# Designing a nanobody against a ChsH2 OB-fold protein

How does one binder satisfy a surface that is both greasy and polar? This site, on a ChsH2 C-terminal OB-fold domain-containing protein from Leptospiraceae, mixes nonpolar side chains on its strands with lysines, histidines and exposed backbone in its loops. Burying the nonpolar parts usually pays, but polar groups stripped of water need new partners.

Our binder is a 125-residue nanobody. Every structure and outcome here is a computed prediction, not a measurement.

Target sequence: MNTSGELGRTIPAVKCKDCGTPHPKGIAACPACGSMNLEDYEARGTGAIYTYSVNTFVPMGKHKARAPYCMAVVETDDKMRITAIVEMPDANTAKIGDKVQFKAYEDKLTPIFERV

Starting nanobody: QVQLVESGGGSVQAGGSLRLSCAASGYTSGISLTGWFRQAPGKEREGVAALRRSDGSTYYADSVKGRFTVSLDNAKNTVYLQMNSLKPEDTALYYCAATFYDYEFFEPSLLYQYWGQGTQVTVSA

Co-folded model of the target and the binder:
């Protein structure tokens, strides 16, 4: 068994039945094709940072106290793109390609990953 | 898939008011969040206000609370930003942005999929 970050947790998600694209939960329509025909899907919980920003000053929102924090588009191993908070000891060390694992949804809709 | 067009920018003296509009077209029924962002010269783009379509919740940067109000006219697919008691530091290019994803951390620009071209607001002392 690999160490932390490789336990194979899945991400509760949706998949568009018309175009097949997987998406995070909390959408009413597929961003890729506009279809409202969505089904439940369990996405891979492992992936890598595709792009990111480090939020050092946050003028609004409930995550102000979390700054500095890394927000990233994560691409899962099964090619779902999901925007999430990525936890790491120092957010300023974030980089494209960092390996990550899904931790949980906070507050039902806030995806949290951790760098492995 | 979604087009956003801002309007209503202009020049005003400090203490004045402006109302910005963000008209949406395309797959507008899928929009979950609409946000207003601004960027002053030499500064990073920052979130100003946001509106959540599902429950009408609104969010504001501390620097604009009590002065700015975001609202939605569903019939026109248009989100407004009413800006009162304007200050020179509000001078910026203002962007409207939208996303289908219903996130509770709406403030970072990385969350938004669709962007308008921006409308200039200039506040003179």
């Amino acid at each position: 068994m690999n160490t932390s970050g490789e336990l194979g947790r899945t991400i509760p998600a949706v998949k568009c039945k018309d175009c097949g694209t997987p998406h995070p939960k909390g959408i009413a329509a597929c961003p890729a094709c506009g279809s409202m025909n969505l089904e439940d899907y369990e996405a891979r919980g492992t992936g890598a940072i595709y792009t990111y920003s480090v939020n050092t000053f946050v003028p609004m929102g409930k995550h102000k106290a979390r700054a500095p924090y890394c927000m990233a588009v994560v691409e899962t191993d099964d090619k779902m793109r999901i925007t999430a908070i990525v936890e790491m000891p120092d957010a300023n060390t974030a980089k494209i390609g960092d390996k990550v694992q899904f931790k949980a949804y906070e507050d039902k809709l806030t995806p949290i990953f951790e760098r492995v | 898939q979604v087009q956003l067009v801002e309007s209503g920018g202009g020049s005003v003296q400090a203490g004045g008011s402006l109302r910005l509009s963000c008209a949406a077209s395309g797959y507008t029924s899928g929009i979950s969040l609409t946000g207003w962002f601004r960027q002053a010269p030499g500064k990073e783009r920052e979130g100003v206000a946001a509106l959540r379509r599902s429950d009408g919740s609104t969010y504001y940067a501390d620097s604009v609370k009590g002065r700015f109000t975001v609202s939605l006219d569903n019939a026109k697919n248009t989100v407004y930003l009413q800006m009162n008691s304007l200050k020179p530091e509000d001078t910026a290019l203002y962007y409207c942005a939208a996303t289908f994803y219903d996130y509770e951390f709406f403030e970072p620009s990385l969350l938004y999929q669709y962007w308008g071209q921006g409308t200039q607001v200039t506040v003179s002392a």

Numbering is sequential along each chain and follows no antibody scheme. CDR1, CDR2 and CDR3 are the nanobody's binding loops. Each variant is built on and compared with the baseline, the best design so far.

1. Does Q to N at position 113 make a better binder? This CDR3 glutamine only grazes target P31.

Result: No, the two are predicted to be on par, and the baseline stays. The shorter amide has no steady target contact, which suggests there was little to lose.

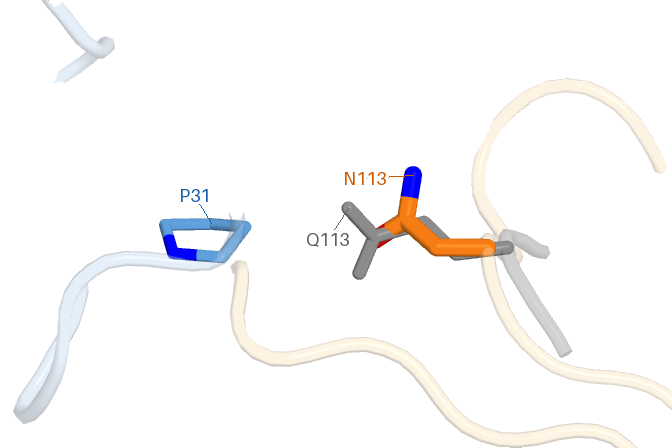
Q to N at position 113 near target P31, with the old side chain gray, the new one orange and the target blue. Each close-up shows one of several predicted models, with close polar atoms joined by dashes; a bond that most other predictions lack is treated as absent in the text.

2. Is Y to E at position 103 a good idea or a bad one? In CDR3, Y103 hydrogen-bonds to the backbone of target T83 and rests against target T83 and P111.

Result: A bad idea, as predicted binding drops sharply. The variant finds no reliable binding position. A likely reason is that glutamate gives up the ring's broad surface and brings a charge that is costly to bury.

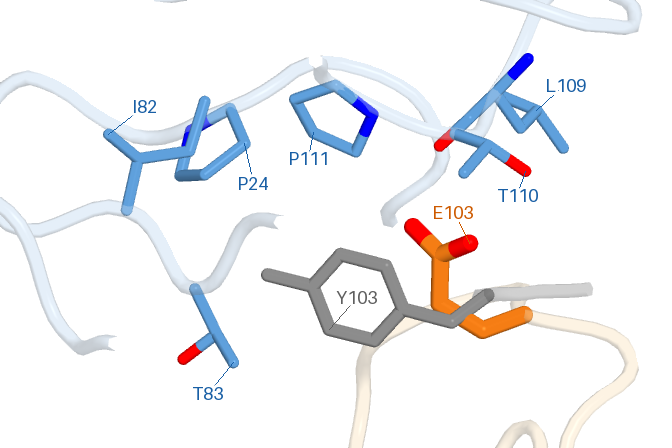
Y to E at position 103, overlaid on the earlier pose, near target I82, T83 and P111.

3. Are E to D at position 104, E to N at position 107 and P to F at position 108 likely to harm binding? All sit in CDR3. Binder E104 forms a salt bridge with target K62, binder E107 touches target V58 and M60 and hydrogen-bonds to target Y69, and binder P108 meets target N55 and M71.

Result: No, they are predicted to help, and this becomes the baseline. D104 keeps the salt bridge and adds a backbone-to-backbone hydrogen bond with target L109. N107 retains only target M60, while F108 lies against target M71. The new backbone pairing may steady the loop, but no single substitution can take the credit.

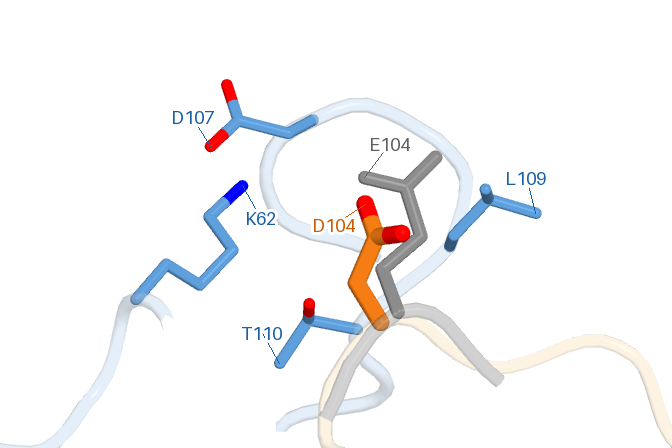
E to D at position 104, with target K62, L109 and T110.

4. What is the verdict on S to D at position 32, Y to M at position 101 and F to V at position 105? S32, in CDR1, brushes target G26. In CDR3, Y101 hydrogen-bonds to target H23 and touches target P24, I27 and P31, while F105 nestles among target H63, M71, T83, A84, T110 and P111.

Result: Unfavourable, with a large fall in predicted binding. No convincing complex emerges. Losing two well-connected rings is a plausible cause, though the added charge could also contribute.

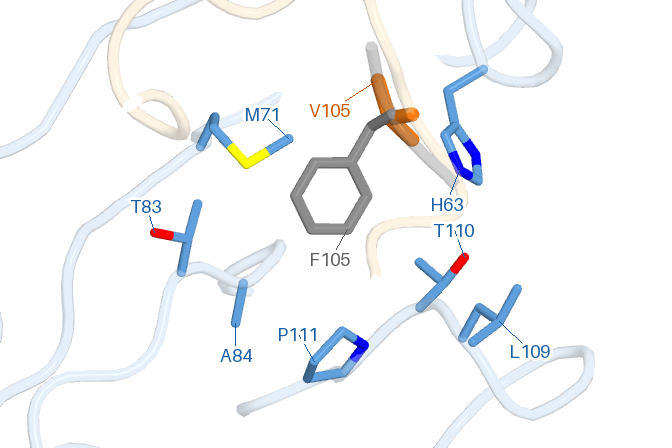
F to V at position 105, overlaid on the earlier pose, among target H63, M71, T83 and P111.

5. What should we expect from Y to H at position 101, F to W at position 106 and L to Y at position 111? Y101 holds its hydrogen bond to target H23. Further along CDR3, F106 skims target M60 and L111 skims target T83.

Result: Much weaker binding is expected. The variant cannot be placed with confidence, so contacts offer no explanation. Histidine may lack tyrosine's reach, or the larger side chains may crowd the interface.

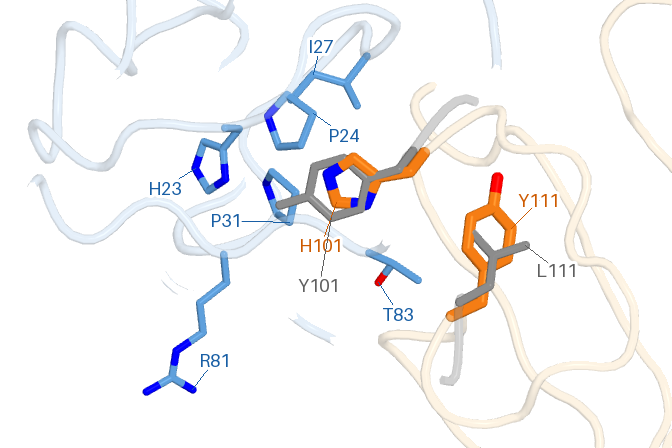
Y to H at position 101 and L to Y at position 111, with target H23, P24, I27 and T83.

6. Does Q to T at position 113 improve on the baseline? The glutamine still has only a glancing contact with target P31.

Result: No, predicted binding is about the same, and Q113 stays. Like asparagine, threonine makes no lasting contact, so small polar residues seem tolerated here.

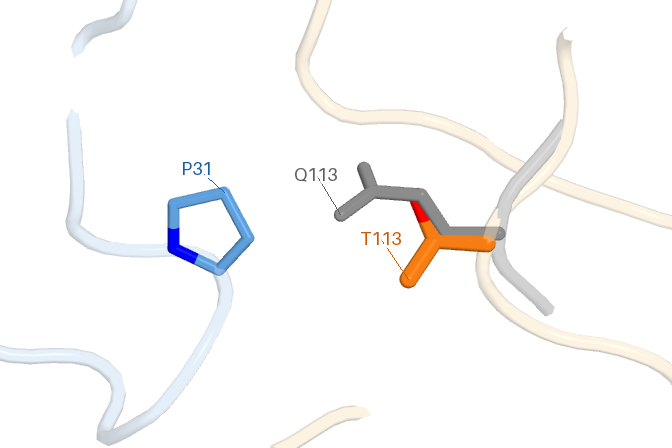
Q to T at position 113, with target P31.

7. Good idea or bad: S to Y at position 32, Y to W at position 103 and L to N at position 111? Binder S32 and L111 lightly touch target G26 and T83, respectively. Binder Y103 lies against target I82, T83 and P111 and hydrogen-bonds to the T83 backbone.

Result: Bad, with far weaker predicted binding and no dependable pose. Tryptophan may not fit where tyrosine does, but the three substitutions cannot be separated.

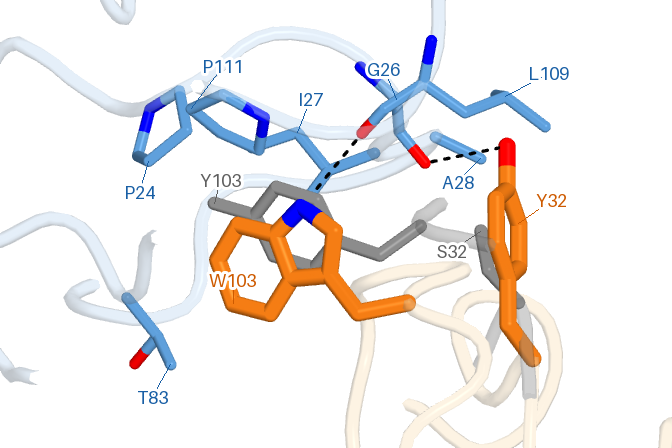
Y to W at position 103 and S to Y at position 32, with target G26, T83 and P111.

8. Is binding likely to suffer from F to S at position 108, L to F at position 110 and L to K at position 111? In this CDR3 stretch, F108 contacts target M71, L110 contacts target T51 and L111 just reaches target T83.

Result: Yes, the predicted harm is large, and the binder's placement becomes uncertain. Serine and lysine plausibly make poor cover for the target's strands, although the extra bulk at 110 could matter too.

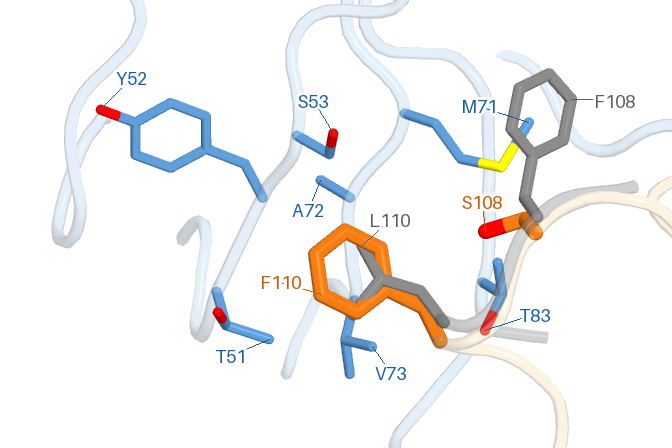
L to F at position 110 and F to S at position 108, with target T51, M71 and V73.

9. What verdict does N to E at position 107 earn? This restores the starting residue in place of an asparagine that touches only target M60.

Result: Favourable. Predicted binding rises, and this is the new baseline. E107 regains target V58 and the hydrogen bond to target Y69, probably through its longer reach. The earlier gain therefore seems to come from binder D104, F108 or both.

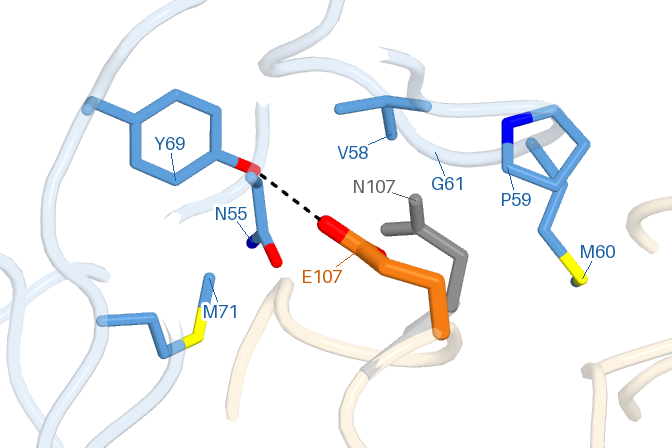
N to E at position 107, with target V58, M60 and Y69.

10. What is the expected outcome of Y to S at position 101? The tyrosine hydrogen-bonds to target H23 and leans on target P24, I27 and P31.

Result: Predicted binding is greatly diminished. Serine keeps just a faint contact with target I27. It also has a hydroxyl, but apparently cannot replace the ring that covers this nonpolar patch and carries the hydroxyl out to target H23.

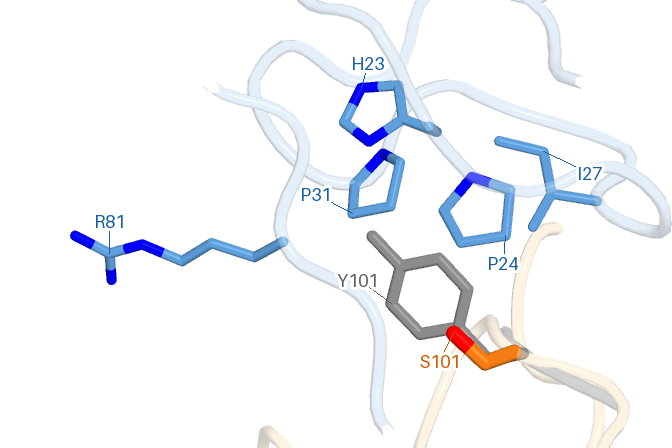
Y to S at position 101, with target H23, P24, I27 and P31.

11. Does Q to Y at position 113 give a better binder? The glutamine sits at the fringe, brushing target P31.

Result: No, it is predicted to be a poorer one. Tyrosine merely grazes target R81, and binder D104 rearranges its hydrogen bonds. Since smaller residues are tolerated, bulk may be the trouble, but the contacts do not clearly explain the loss.

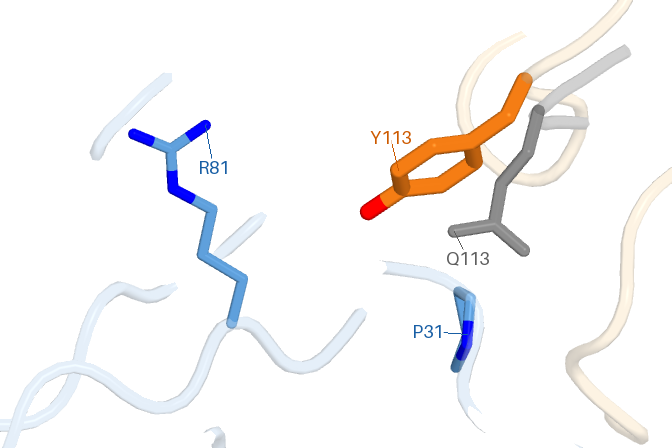
Q to Y at position 113, with target P31 and R81.

12. Is R to M at position 52 a good move or a bad one? This CDR2 arginine makes slight contact with target L109.

Result: A bad one, as predicted binding drops. Methionine has no steady target partner. Binder D104 loses its backbone hydrogen bonds with target H63 and L109 while gaining other bonds to target H63 and T110, so the arginine may help indirectly by positioning CDR3.

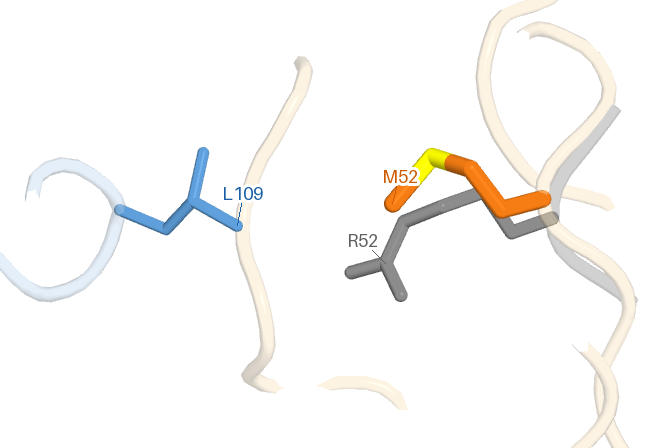
R to M at position 52, with target L109.

13. Is F to W at position 105 likely to be harmful? The phenylalanine is surrounded by target H63, M71, T83, A84, I85, T110 and P111.

Result: Yes, predicted binding is far worse. Tryptophan loses target T83, A84 and P111, and the binder's framework residue D62 loses its backbone hydrogen bond with target P59. The larger ring probably seats poorly and shifts the binder.

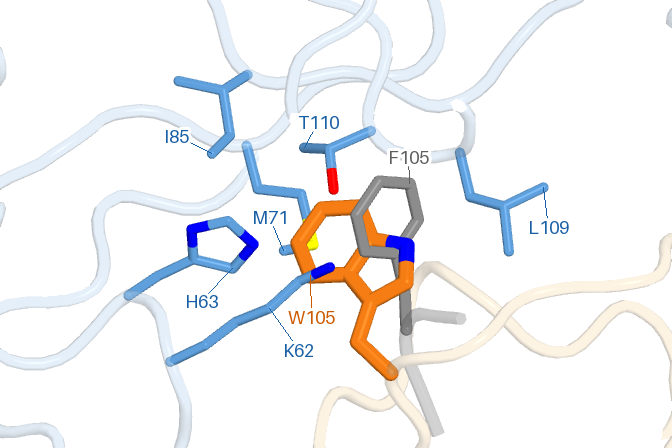
F to W at position 105, with the old binder overlaid on the new pose, near target H63, M71, I85 and T110.

14. What is the verdict on F to L at position 105? The phenylalanine occupies the same pocket, reaching target H63, M71, T83, A84, I85, T110 and P111.

Result: Favourable. Predicted binding goes up, and this becomes the baseline. Leucine keeps target M71, T83, A84 and I85, while binder Y103 leaves target T83, meets target L109 and hydrogen-bonds to the backbone of target K25. Leucine touches less, but may fit the nonpolar part better and let its neighbours settle.

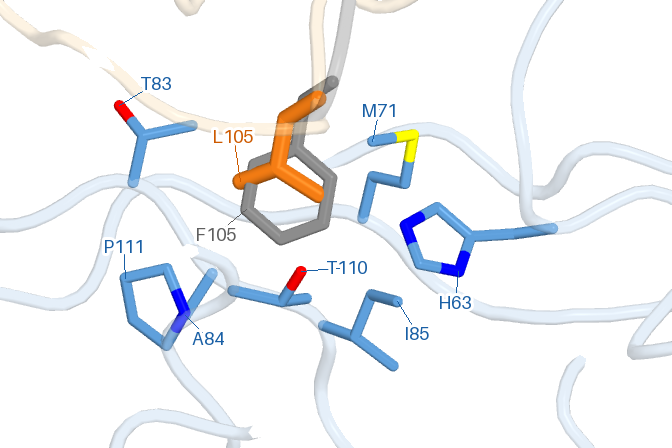
F to L at position 105, with target M71, T83, A84 and I85.

15. What should we expect from S to R at position 32, R to Y at position 52 and Y to F at position 59? Binder S32 grazes target G26. In CDR2, R52 sits near the similarly charged target K62, and Y59 rests against that lysine.

Result: Much weaker binding is expected, so the baseline stays. Neither R32 nor Y52 holds a target contact, though F59 still meets target K62. Binder Y103 and D104 lose their bonds to the backbone of target K25 and L109, respectively. Disturbing CDR3 may outweigh any relief of charge repulsion, but which substitution is responsible is unclear.

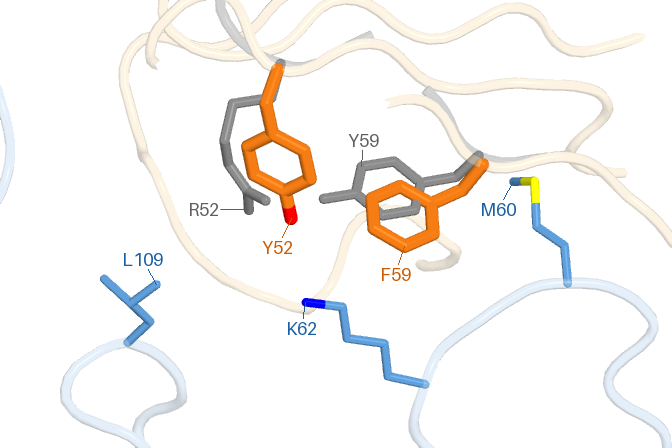
Y to F at position 59 and R to Y at position 52, with target M60, K62 and L109.

The best design is variant 14, carrying E to D at position 104, F to L at position 105 and P to F at position 108. It is predicted to bind far better than the start, with moderate confidence in the modelled interface.

Final nanobody: QVQLVESGGGSVQAGGSLRLSCAASGYTSGISLTGWFRQAPGKEREGVAALRRSDGSTYYADSVKGRFTVSLDNAKNTVYLQMNSLKPEDTALYYCAATFYDYDLFEFSLLYQYWGQGTQVTVSA

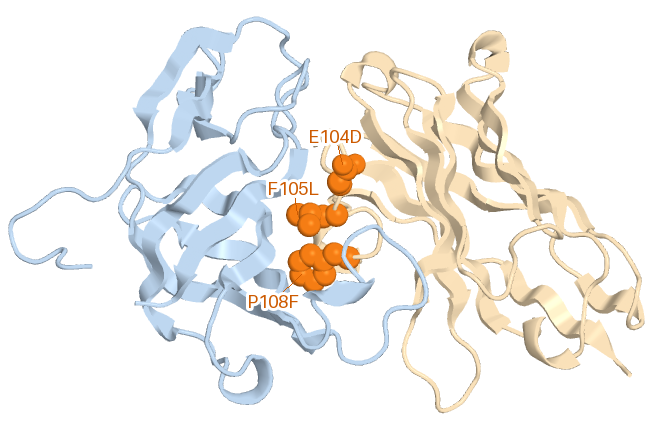
The final complex, with the target pale blue, the binder pale orange and side chains that differ from the start as orange spheres.

So what does this target want? The predictions favor an interface carried by CDR3. Keep tyrosine at binder position 101, where it bonds to target H23 and covers target P24, I27 and P31, and at 103, where it combines ring contact with a bond to the target backbone. At 105, leucine suits the pocket around target M71 and I85 better than phenylalanine does.

They also favor glutamate at 107, long enough to reach target Y69. Binder D104, paired with target K62, and binder F108, lying over target M71, A72 and T83, are favored together but were never tested apart. Arginine at 52 is worth keeping despite the nearby lysine, and so are the leucines at 110 and 111, although their evidence comes only from combined substitutions.

Finally, the predictions argue against serine at 101, glutamate at 103, tryptophan at 105 and tyrosine at 113, a position where glutamine, asparagine and threonine serve about equally well.